The target was a four helix bundle protein, and the sequence shown may be one domain of it.

Target sequence: MNDRETNSSQTAHAAFLRKAANHTEALSNLIYLICEEAEHPAKVRHYASLSEHSLQALTQLLREQI

Starting antibody Fv, with the heavy chain (HC) and light chain (LC) each numbered sequentially: VH: QVQLVQSGAEVKKPGASVKVSCKASGYTFTKSGINWVRQATGQGLEWMGGMAIQFGLSGYAQKFQGRVTMTTNTAISTAYMELSSLRSEDTAVYYCVRAAFVKTSGSSSLVLDPWGQGTLVTVSS VL: QSVLTQPPSASGTPGQRVTISCSGSSSNVDDDWISWYQQLPGTAPKLLIYSNDKRASGVPDRFSGSKSGTSASLAIGGLQSEDEADYYCAAPDVSDPFKWVFGGGTRLTVL

All structures here were modeled, and every effect on binding is a prediction drawn from them rather than a measurement.

HC L57A ranked far worse than the starting design, which served as the current lead. In the lead, this CDR-H2 leucine lay against target A26, L50 and S54, all on helices. With alanine, the complex could not be modeled with confidence, so there were no reliable new contacts to compare. Alanine is still nonpolar but much shorter, and it probably could not reach across the surface that leucine had covered.

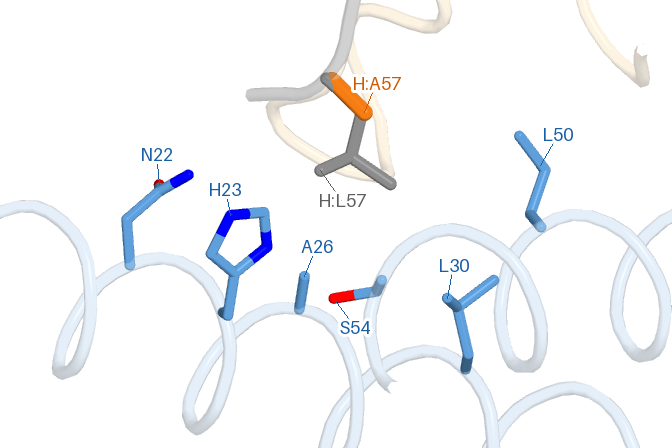
HC L57A laid onto the lead's pose near target A26, L50 and S54, with the old side chain in gray, the new one in orange and target residues in blue. These views use one predicted model apiece and draw its polar contacts as dashes; the text counts only contacts that most of the models share.

With HC L57D, computed binding went down sharply. No dependable pose emerged to replace the leucine's packing against target A26, L50 and S54. Aspartate branches much as leucine does, but it is shorter and carries a charge. Burying a carboxylate beside an alanine and a leucine means stripping away its water with little in return, which was a likely cost here.

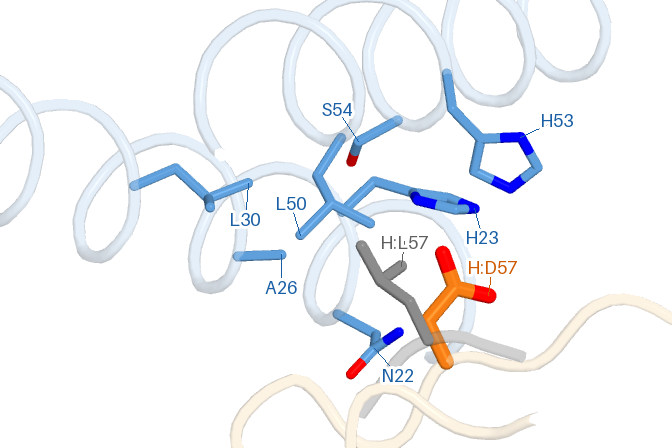
HC L57D laid onto the lead's pose, among target residues including A26, L50, H53 and S54.

HC L57G was predicted to bind far worse than the current lead. Glycine removed the side chain that had touched target A26, L50 and S54, and the placement of the antibody became uncertain. Extra backbone flexibility may have contributed. The simplest reading of the alanine, aspartate and glycine variants together was that this position needed a nonpolar side chain of about leucine's size.

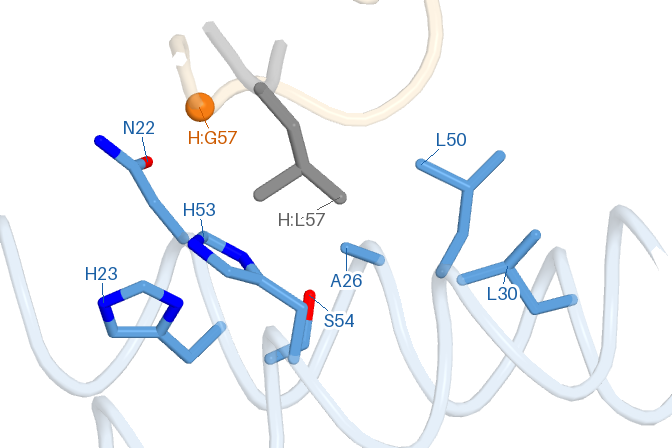
HC L57G, with target A26, L50, S54 and their neighbors.

HC F55L ranked far below the current lead. The CDR-H2 phenylalanine had nestled among target N29, L30, L33, Y47 and L50, a largely hydrophobic patch of helical surface. Leucine kept L30 and picked up A26, but let go of N29, L33, Y47 and L50. Nearby, HC A52 also lost its contact with target L50. Being nonpolar was evidently not enough, and the broad, flat ring seemed necessary to span the patch and keep the rest of the loop seated.

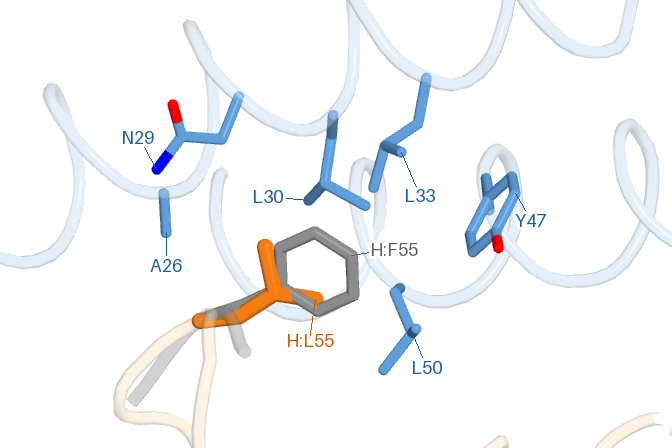
HC F55L, with target A26, N29, L30, L33, Y47 and L50.

Computed binding fell steeply with LC P97K. The proline, in CDR-L3, had rested on target S49 and L50. Lysine still touched S49 and made a backbone hydrogen bond to it, but it lost L50 and brought a positive charge close to target R45. Elsewhere, LC D32 gained a salt bridge with that same arginine. The new polar contacts apparently did not make up for the lost hydrophobic packing, the charge repulsion or the loss of proline's rigidity, and this variant could not separate those costs.

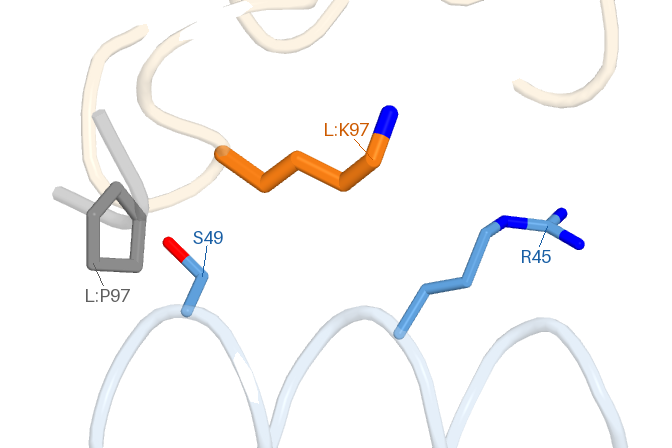
LC P97K near target R45 and S49, with the earlier binder laid onto the new pose.

HC G56V ranked about level with the current lead and was not carried forward. The glycine had made a backbone hydrogen bond to target N22, and valine made the same bond without adding any packing. A main-chain interaction can survive a new side chain if the loop keeps its shape, which seemed to be the case. Although it sat between the sensitive HC F55 and HC L57, this position accepted a branched residue with no clear gain or loss.

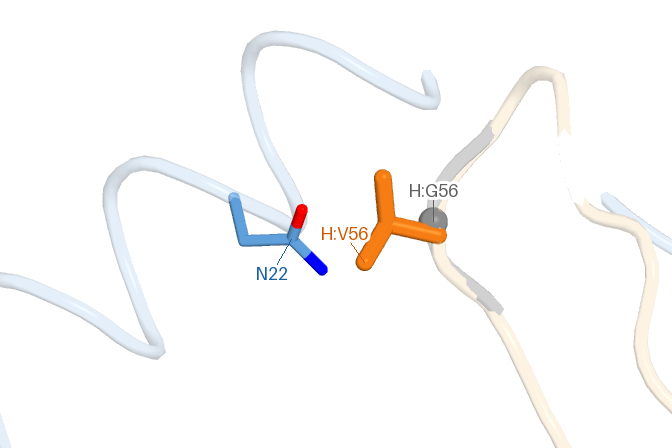
HC G56V beside target N22.

LC P97A was predicted to bind much worse. Alanine held on to target L50 but lost the proline's contact with S49, and the antibody shifted on the target. No charge was introduced this time, so repulsion from target R45 could not be the general explanation for losses at this position. Proline's ring restricts the backbone as well as offering a small nonpolar surface, and it may have held CDR-L3 in a shape that fitted the helix.

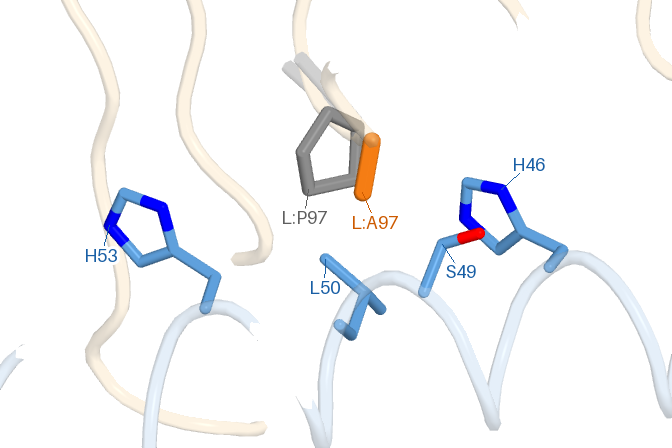
LC P97A, with target H46, S49, L50 and H53.

HC F55Y sent computed binding far down. The phenylalanine's contacts with target N29, L30, L33, Y47 and L50 gave way to a model too uncertain to interpret. Tyrosine differs only by a hydroxyl at the tip of the ring. In a snug, mostly nonpolar site, that group may have lacked either room or a hydrogen-bonding partner, though there was no reliable structure to show which.

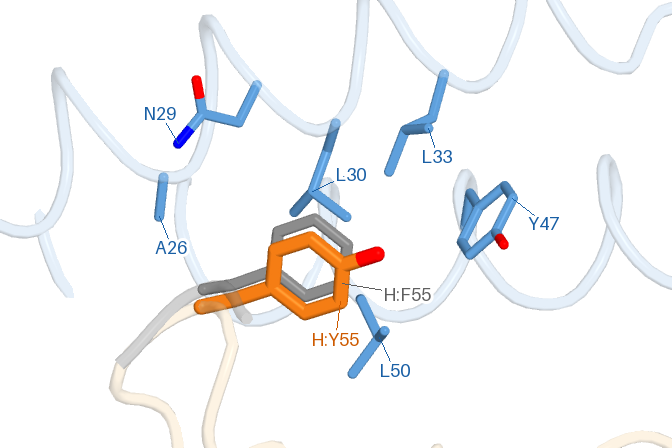
HC F55Y, with the target patch of A26, N29, L30, L33, Y47 and L50.

LC W33R ranked much worse than the current lead. The CDR-L1 tryptophan had touched only target A42, and the arginine variant gave no trustworthy pose. Target R45 lay nearby, so one plausible cause was that a long, positively charged side chain had been placed against a positive part of the target. That remained an inference from the lead's geometry.

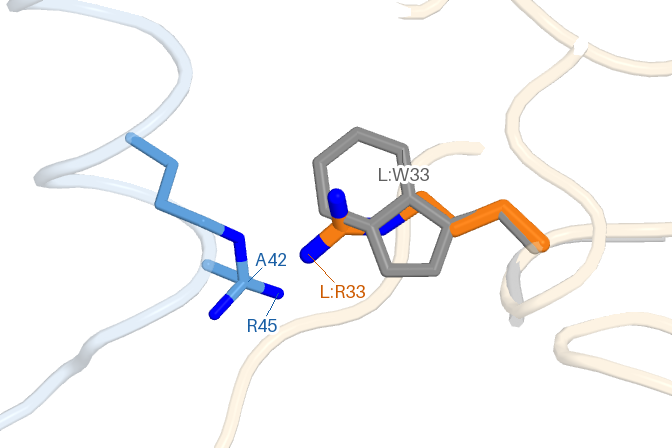
LC W33R laid onto the lead's pose, near target A42 and R45.

For LC P97Y, the prediction was again far worse binding. Where proline had fitted against target S49 and L50, tyrosine left the binding mode unresolved. A large aromatic ring may have been hard to accommodate so close to the helix. Like lysine and alanine, it also gave up the backbone constraint that proline supplied.

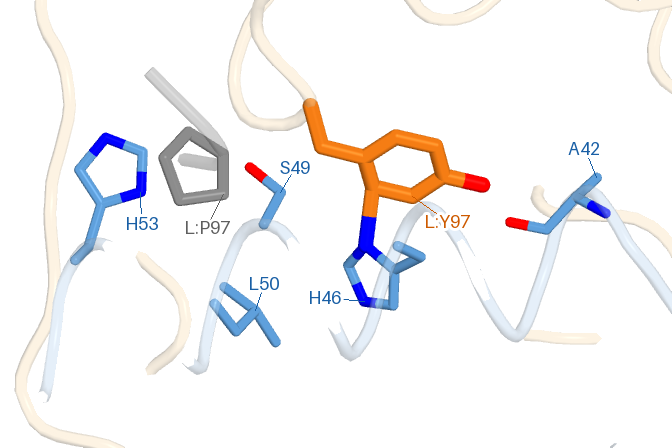
LC P97Y, with target A42, H46, S49, L50 and H53.

LC P97I also ranked far worse than the current lead. Isoleucine kept the proline's contacts with target S49 and L50 and extended to H46 and H53, so the contacts did not explain the loss. Charged, small, aromatic and branched aliphatic replacements had now all been heavily penalized. Their common feature was the missing proline ring, which suggested that loop shape mattered more here than the amount of target surface touched.

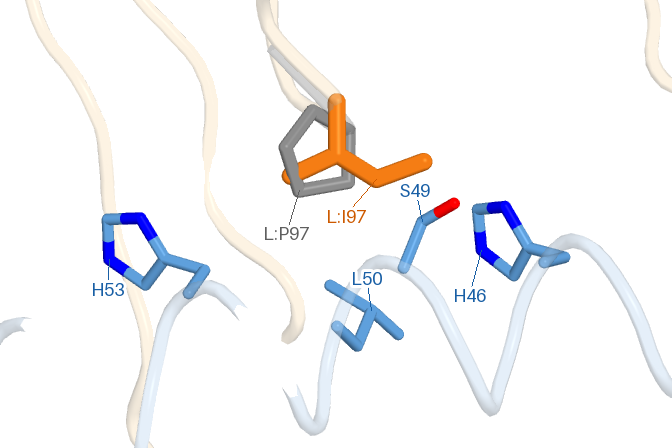
LC P97I, with target H46, S49, L50 and H53.

LC W33D ranked better and became the current lead. The tryptophan's contact with target A42 disappeared, and aspartate formed no persistent contact of its own, so direct interactions did not account for the gain. One possibility was a longer-range attraction to the positive charge around target R45, which would also fit the large loss with arginine at this position. No salt bridge from LC D33 was seen, however. The result did indicate that the tryptophan's packing was dispensable.

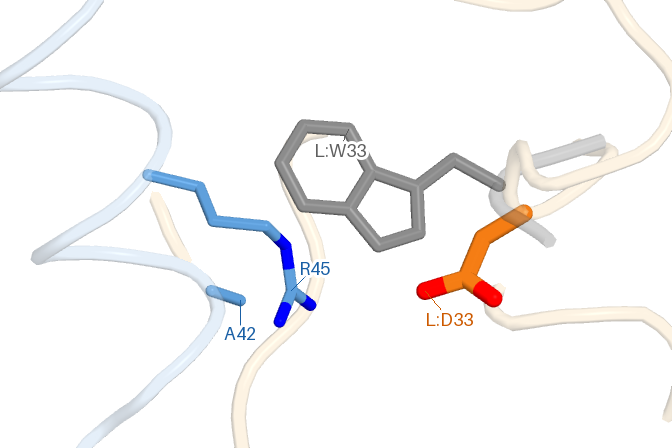
LC W33D near target A42 and R45.

HC F55G, made on the lead that now carried LC W33D, was predicted to bind far worse. Removing the ring took away the side chain that had bridged target N29, L30, L33, Y47 and L50, and no convincing pose remained. Glycine probably left the hydrophobic patch uncovered and loosened CDR-H2 as well. This agreed with the leucine variant, in which even a partial loss of bulk had been costly.

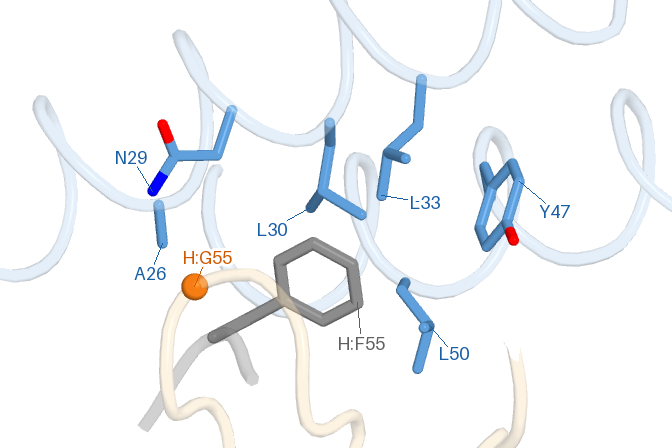
HC F55G, with target A26, N29, L30, L33, Y47 and L50.

Computed binding went up with HC S108D, and this variant took over as the current lead, keeping LC W33D. The CDR-H3 serine had only grazed target A42 and K43. Aspartate made a hydrogen bond to H40, in a target loop, and settled against both H40 and K43. A carboxylate reaches farther than serine's hydroxyl and is a good acceptor for histidine, so it probably turned a marginal position into a useful polar contact. The positive charge of K43 may have helped too, although no salt bridge was modeled.

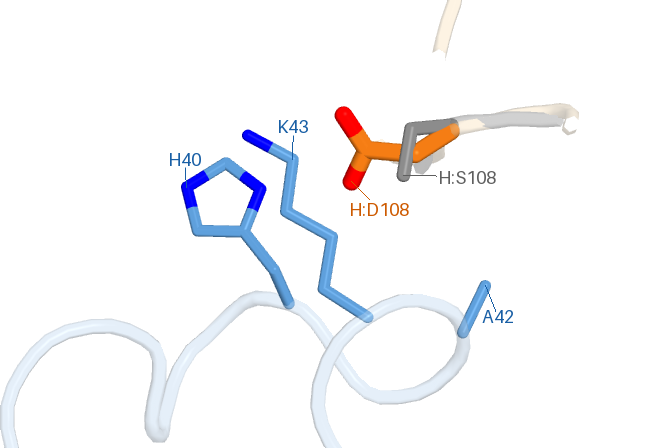
HC S108D, with target H40, A42 and K43.

LC A56P left computed binding essentially unchanged, and the current lead was kept. This CDR-L2 position had no lasting contact with the target as either alanine or proline. Any stiffening of the backbone was apparently too far from the interface to matter, unlike at LC P97, where the proline lay directly on a target helix.

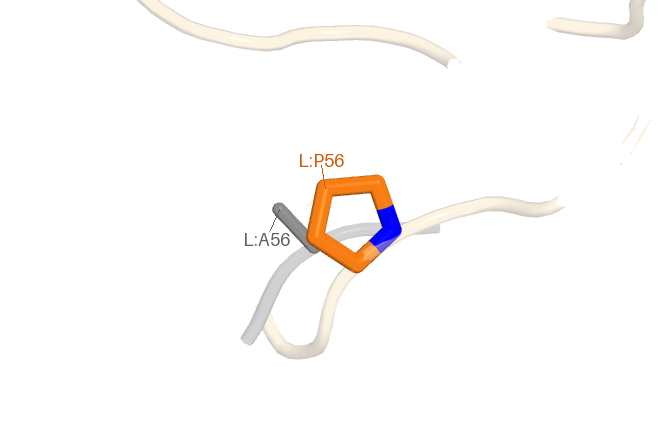
LC A56P, with no target residue close enough to be drawn.

LC N28I ranked about the same as the current lead and was not adopted. Neither the asparagine nor the isoleucine at this CDR-L1 position engaged the target consistently. A hydrophobic side chain generally helps an interface when it has a surface to bury against, and this one appeared to have none on the target.

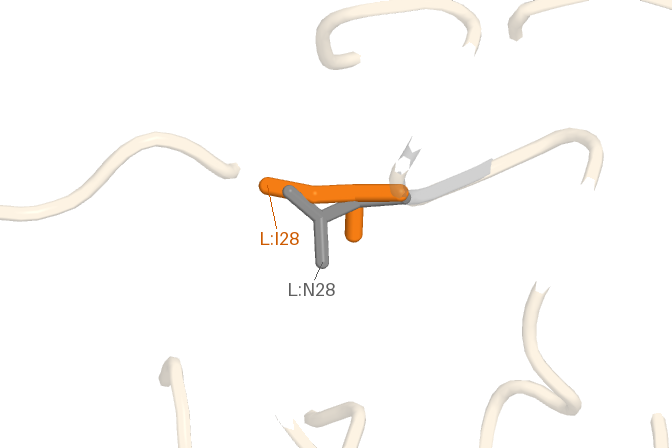
LC N28I, with no target residue within drawing range.

HC F55Y, this time on the lead carrying LC W33D + HC S108D, again ranked far worse. On this background the variant gave a pose that could be read. Tyrosine kept the contacts with target N29, L30, L33 and L50 but lost the one with Y47. The hydroxyl may have nudged the ring out of its best position, or been costly to bury. A large penalty on both backgrounds suggested that the site preferred an unsubstituted ring, and the gains elsewhere did not compensate for changing it.

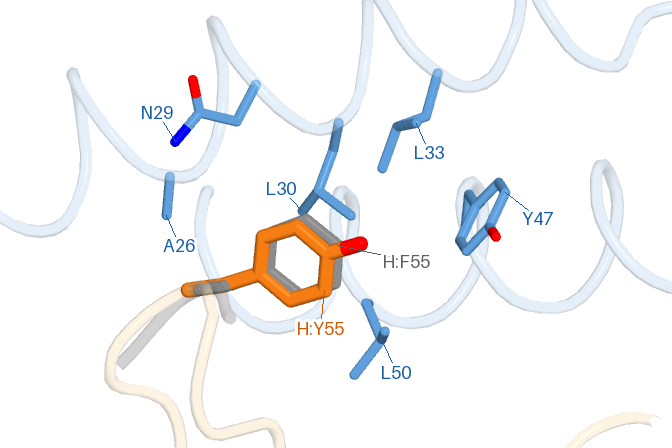
HC F55Y on the updated lead, with target A26, N29, L30, L33, Y47 and L50.

The best design overall was LC W33D + HC S108D. It was predicted to bind better than the starting design, and its modeled interface was of moderate confidence.

Final sequence: VH: QVQLVQSGAEVKKPGASVKVSCKASGYTFTKSGINWVRQATGQGLEWMGGMAIQFGLSGYAQKFQGRVTMTTNTAISTAYMELSSLRSEDTAVYYCVRAAFVKTSGSDSLVLDPWGQGTLVTVSS VL: QSVLTQPPSASGTPGQRVTISCSGSSSNVDDDDISWYQQLPGTAPKLLIYSNDKRASGVPDRFSGSKSGTSASLAIGGLQSEDEADYYCAAPDVSDPFKWVFGGGTRLTVL

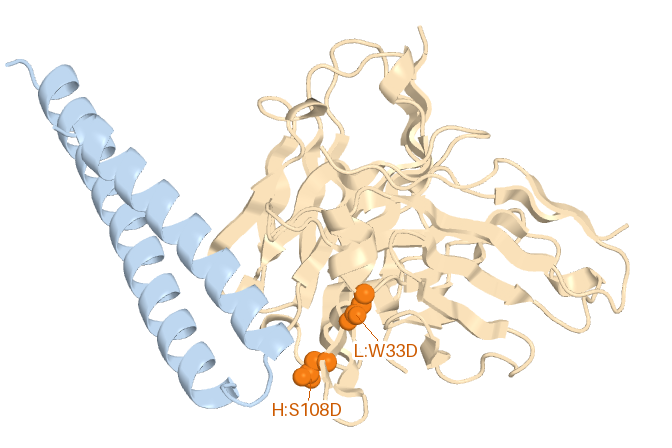
The whole final complex, with the target in pale blue, the binder in pale orange and the side chains changed from the start as orange spheres.

Taken together, the predictions favored a binder that covered the hydrophobic helical surface around target L50 with closely fitting side chains. HC F55 needed its phenyl ring against target N29, L30, L33, Y47 and L50, while HC L57 needed nonpolar bulk against A26, L50 and S54. LC P97, on target S49 and L50, was best left as proline, probably for loop shape. The final interface also included HC A52 on target L50, LC F98 on L50 and H53, and HC F101 on A42, K43 and H46. None of those three was varied, so their preferences remained untested.

Toward target H40, K43 and R45, the predictions favored acidic residues: aspartate at HC 108, with its hydrogen bond to H40, and aspartate at LC 33, for reasons the contacts left open. The changes tried at HC 56, LC 28 and LC 56 were neutral. The predictions argued against shrinking HC F55 or HC L57, adding a hydroxyl to the former or a charge to the latter, replacing LC P97 even when that added contacts, and placing a positive side chain near target R45.